The target is a histidine biosynthesis protein from Rhodanobacteraceae.

Target sequence: MSVDLRGLNARQLRDLISNAQKRQMELAEENVKQVRERCLKLISDEGLTFDQVFGQGRPKKPAANGDAGSNKKAVAPKYRNPANPLQTWAGRGKRPKWFSDALADGITEAQMYLG

Starting antibody Fv, with VH and VL each numbered sequentially: VH: QVQLQQSGTELMRPGASVKISCKAFGYNFTDRAINWMKQRPGQGLDWIGYIRPRLSSSTNNRKFKGKATLTVDRSSSTAYMELSSLTSEDSAVYYCARAYEEDYGFKYWGQGTLVTVSA VL: DIVLTQSPTYLAVSLGQRATISCRASESVDFKGNSYLHWYQQKPGQPPKLLIYRASNLASGIPARFSGSGSRTDFTLTINPVETDDVATYYCQQNVQVPYTFGSGTKLEIK

All structures and binding outcomes here come from computed predictions of the interface, and none has been measured.

The first round applies VH A33G + VH R54Y + VL F31M to the starting design, and the variant is predicted to bind far more weakly. Before the change, VH Ala33 in CDR-H1 forms a main-chain hydrogen bond with target Asp105, and VH Arg54 in CDR-H2 makes salt bridges with Asp101 and Asp105, both on a target helix. VL Phe31 in CDR-L1 lies against target Glu109, Ala110 and Tyr113. The variant has no reliable bound structure, so its contacts are unknown. Lost charge, a lost aromatic ring and a looser backbone are all possible causes, and the round cannot separate them.

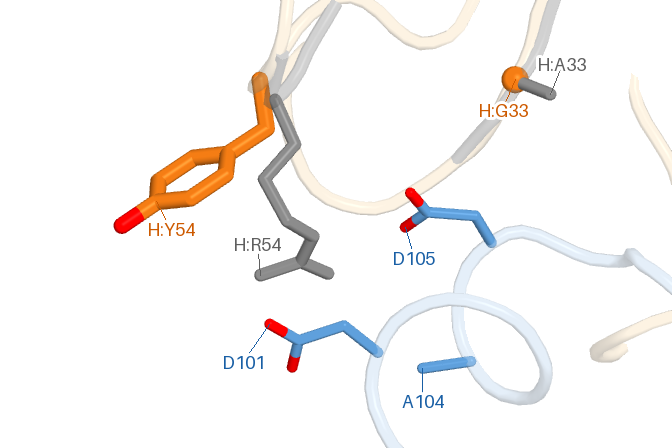
VH R54Y + VH A33G near target Asp101, Ala104 and Asp105, with old side chains in gray, new ones in orange and target residues in blue. These views use one predicted model apiece and draw its polar contacts as dashes; a bond that most other predictions lack is treated as absent in the text.

The second round, VH R32W + VL Q97S, is predicted to be severely damaging. VH Arg32 in CDR-H1 only grazes target Ala104 and Asp105, and VL Gln97 in CDR-L3 only grazes target Gln111. Such light contacts do not explain why the model can no longer place the antibody with confidence, although a rigid tryptophan may be hard to fit beside the helix.

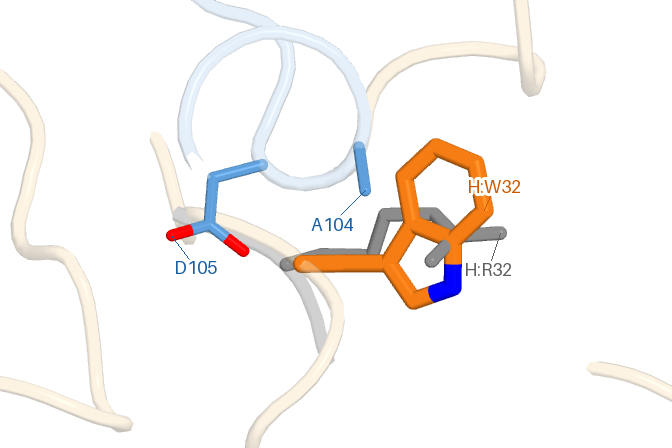
VH R32W beside target Ala104 and Asp105.

With VH R32Y + VH R52K, the third round gives much weaker predicted binding and no dependable complex. In the starting design, VH Arg52 in CDR-H2 rests against target Ala102, Asp105 and Ile107 and forms a salt bridge with Asp105. Lysine keeps the charge but lacks the flat guanidinium group, which can both pack and donate several hydrogen bonds. That difference may matter, but the tyrosine at VH position 32 could equally be responsible.

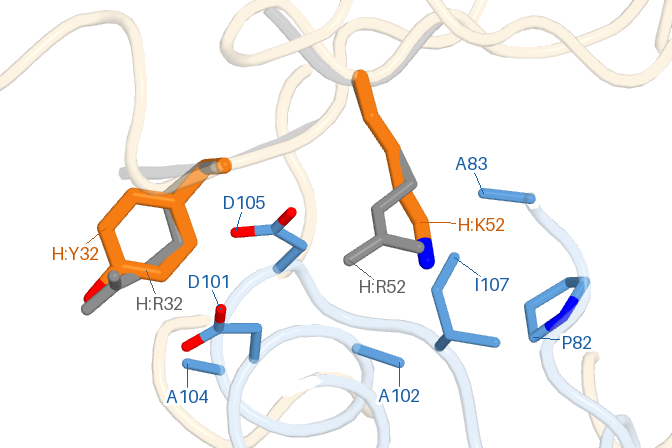
VH R52K + VH R32Y with target residues including Ala102, Ala104, Asp105 and Ile107.

The fourth round makes VH R52L alone, which is predicted to be highly damaging. Leucine could in principle pack against target Ala102 and Ile107, but it is shorter than arginine and offers Asp105 no partner. No convincing bound arrangement emerges, suggesting that hydrophobic contact alone is insufficient here.

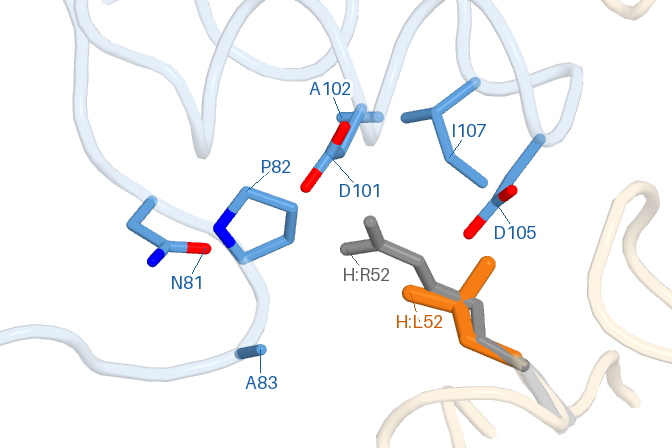
VH R52L among target residues including Ala102, Asp105 and Ile107.

In the fifth round, VH Y50F is predicted to bind far more weakly than the starting design. VH Tyr50 in CDR-H2 leans on Ile107, in the target loop after the Asp105 helix. Phenylalanine removes only the hydroxyl, which has no identified hydrogen bond to the target, yet the model loses a credible complex. The contacts do not account for this sensitivity.

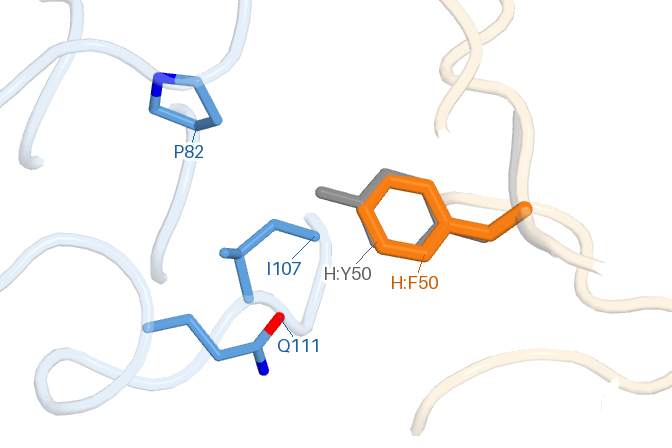
VH Y50F with target Pro82, Ile107 and Gln111.

VL V98H, in the sixth round, brings a large fall in predicted binding. VL Val98 in CDR-L3 makes only marginal contact with target Gln111, and the variant's position on the target is uncertain. A larger, polar ring might disturb this CDR, whose VL Asn95 and Tyr100 both hydrogen-bond to Gln111, but that is conjecture.

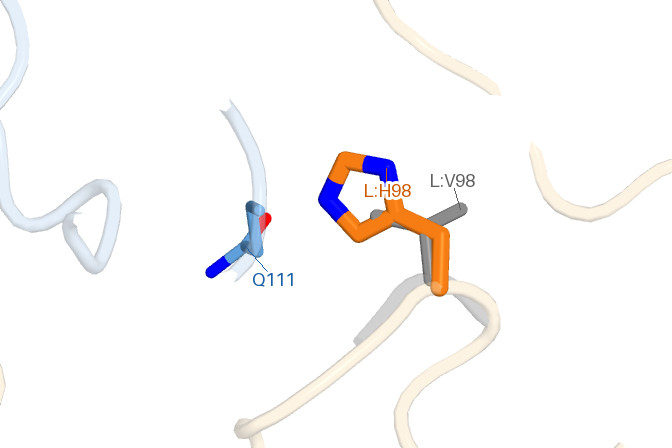
VL V98H next to target Gln111.

The seventh round combines VH R52D + VL Y36N and is predicted to be very damaging, again without a reliable structure. Aspartate puts a negative charge where arginine pairs with target Asp105, which would be expected to repel. Asparagine removes the CDR-L1 ring that covers target Thr108. Either could contribute, and the starting design remains the running best.

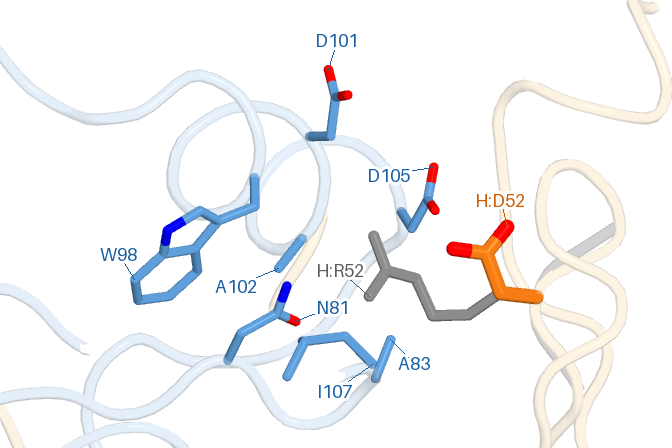
VH R52D with target residues including Asp101, Ala102, Asp105 and Ile107.

The eighth round introduces VH A99T, and this design is predicted to bind more tightly. VH Ala99 in CDR-H3 has no consistent contact with the target, whereas threonine just reaches target Gly106. Because glycine has no side chain, a slightly larger binder residue may fill space beside it, though so faint a contact is only a partial explanation. The replacement is carried forward into the running best.

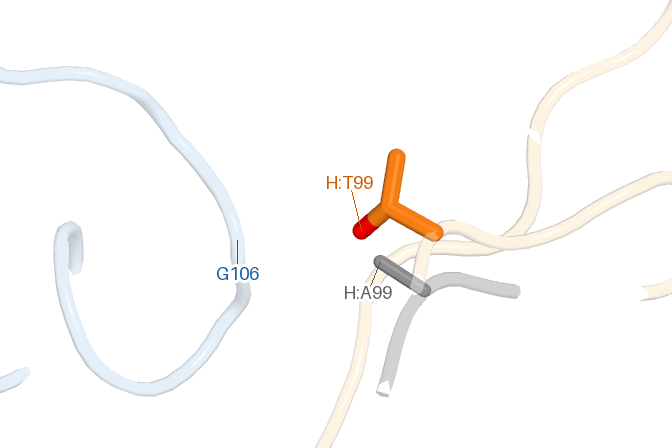
VH A99T beside target Gly106.

In the ninth round, VL Y100L is predicted to be tolerated, with binding about equal to that of the running best. VL Tyr100 both packs against target Gln111 and hydrogen-bonds to it, while leucine merely brushes it. Elsewhere, VH Arg32 gains packing against target Asp105 and VH Arg52 loses its packing against Ile107. The tyrosine's hydrogen bond therefore appears dispensable, but leucine offers no advantage and is not kept.

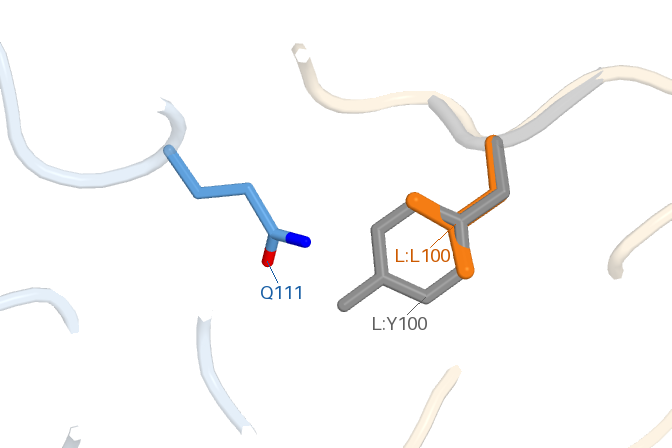
VL Y100L next to target Gln111.

VH R32N + VH Y104F, the tenth round, is predicted to be advantageous. In the running best, VH Arg32 lies against target Gly106; the shorter asparagine instead hydrogen-bonds to the backbone of target Ala104. An amide suits the end of a helix, where backbone carbonyls often lack partners. In CDR-H3, VH Phe104 retains the tyrosine's packing on target Gly106 and Thr108 and adds Leu103, a natural neighbour for a nonpolar ring.

The surrounding contacts shift too. VH Thr99 settles against target Gly106, VH Glu102 gains a salt bridge with target Arg95, and VH Arg54 regains the one with target Asp101 seen in the starting design. VH Ala33 loses its main-chain-to-main-chain hydrogen bond with target Asp105. Neither replacement can be credited alone, and both enter the running best.

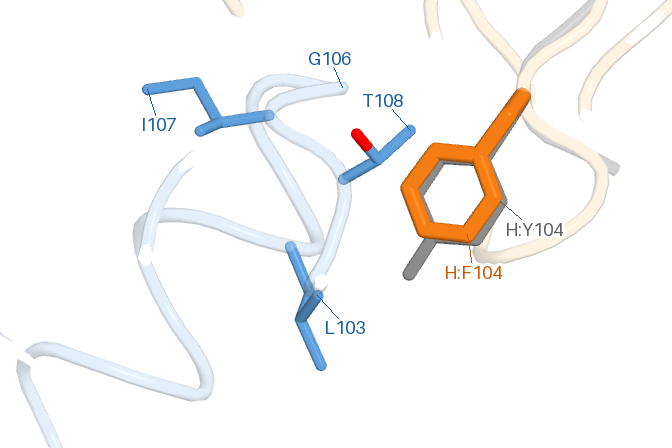
VH Y104F with target Leu103, Gly106, Ile107 and Thr108.

For VH N32V + VL F31I + VL V98F, in the eleventh round, predicted binding is far weaker and no trustworthy complex is found. Valine cannot make the asparagine's side-chain hydrogen bond to target Ala104. Isoleucine takes away the flat ring that lies on target Glu109, Ala110 and Tyr113, and phenylalanine adds bulk near target Gln111. Their separate effects are unknown, and none is retained.

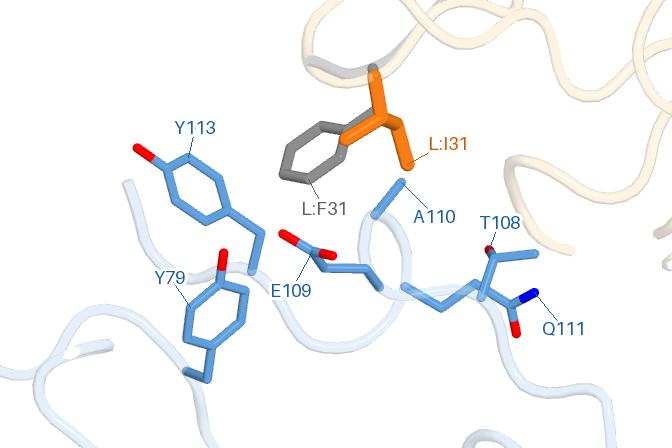
VL F31I with target residues including Glu109, Ala110 and Tyr113.

The twelfth round, VH A33G + VH S57I + VL D30T, is predicted to bind more tightly than the running best. VH Gly33 gives up the alanine's packing on target Asp105 but keeps a backbone hydrogen bond to that residue, which needs no binder side chain. In CDR-H2, VH Ile57 lightly touches target Ala83, where serine had no stable contact. VL position 30 in CDR-L1 makes no lasting contact as either aspartate or threonine.

Meanwhile, VH Arg54 loses its packing and salt bridge with target Asp101, and VL Lys32 loses its salt bridge with target Glu109. The contacts thus do not readily explain the gain, and all three replacements are carried forward together. VH A33G was also part of the first round, so glycine here is not damaging in every setting.

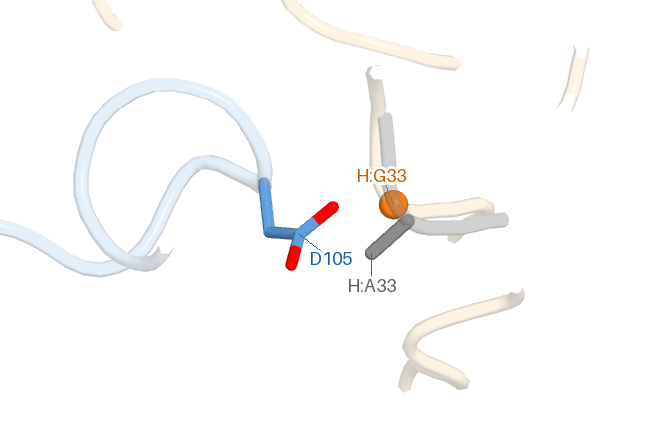
VH A33G beside target Asp105.

In the thirteenth round, VL N95S is predicted to be strongly damaging. VL Asn95 makes backbone hydrogen bonds with target Thr108 and Gln111. Serine has the same backbone atoms, yet the variant cannot be placed reliably. One inference is that the asparagine side chain helps hold CDR-L3 in the shape those bonds require.

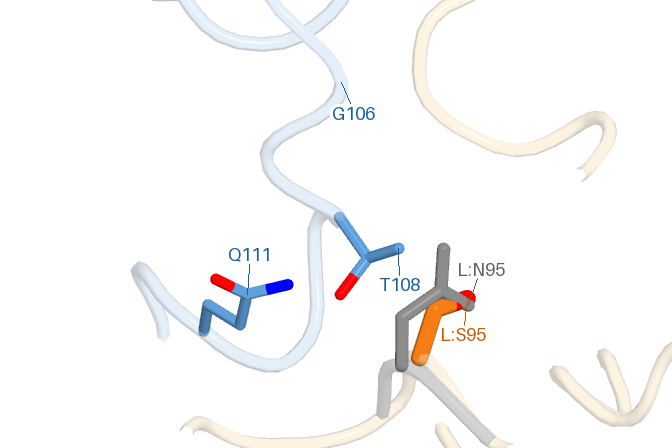
VL N95S with target Gly106, Thr108 and Gln111.

The fourteenth round makes VL F31Y, and the variant is predicted to bind much more weakly, with no well-defined complex. Tyrosine preserves the ring that sits against target Glu109, Ala110 and Tyr113, but adds a hydroxyl that may lack room or a partner. A close fit to phenylalanine would also be consistent with the earlier methionine and isoleucine variants, although both carried other replacements.

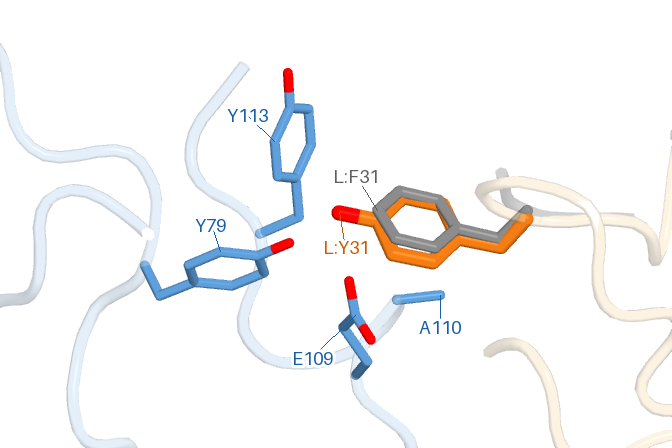
VL F31Y with target Tyr79, Glu109, Ala110 and Tyr113.

The best design overall comes from the twelfth round and carries VH R32N + VH A33G + VH S57I + VH A99T + VH Y104F + VL D30T. Its interface is modelled with confidence, and it is predicted to bind far more tightly than the starting design.

Final sequence: VH: QVQLQQSGTELMRPGASVKISCKAFGYNFTDNGINWMKQRPGQGLDWIGYIRPRLSISTNNRKFKGKATLTVDRSSSTAYMELSSLTSEDSAVYYCARTYEEDFGFKYWGQGTLVTVSA VL: DIVLTQSPTYLAVSLGQRATISCRASESVTFKGNSYLHWYQQKPGQPPKLLIYRASNLASGIPARFSGSGSRTDFTLTINPVETDDVATYYCQQNVQVPYTFGSGTKLEIK

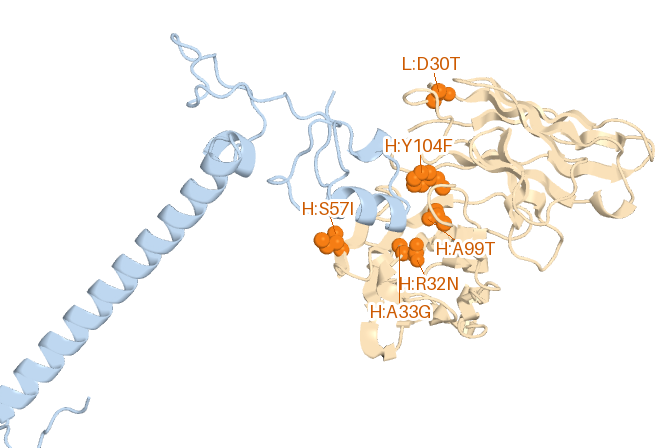
The whole final complex, with the target in pale blue, the binder in pale orange and side chains that differ from the start as orange spheres.

Against this target, the predictions favor a binder that follows the helix ending at Asp105, the loop from Gly106 to Thr108, and the helix that begins at Glu109. On VH, they favor arginine at position 52 to pair with target Asp105, tyrosine at 50 against Ile107, and threonine at 99 beside Gly106. Asparagine at VH 32, bonding to the target backbone, and phenylalanine at VH 104, reaching target Leu103, are favored as a pair. VH Gly33 adds a backbone hydrogen bond to target Asp105, and VH Glu102 complements target Arg95.

On VL, the predictions favor phenylalanine at 31 against target Glu109, Ala110 and Tyr113, and asparagine at 95 beside Thr108 and Gln111. VL Tyr36 on target Thr108 and VL Lys32 at target Tyr79 and Tyr113 persist, though neither is tested alone. VL position 100 accepts leucine as well as tyrosine, and the salt bridges to target Asp101 and Glu109 appear expendable. The predictions argue against losing the arginine at VH 52, placing histidine at VL 98, shortening VL Asn95 to serine, or assuming that tyrosine and phenylalanine are interchangeable at VH 50 or VL 31.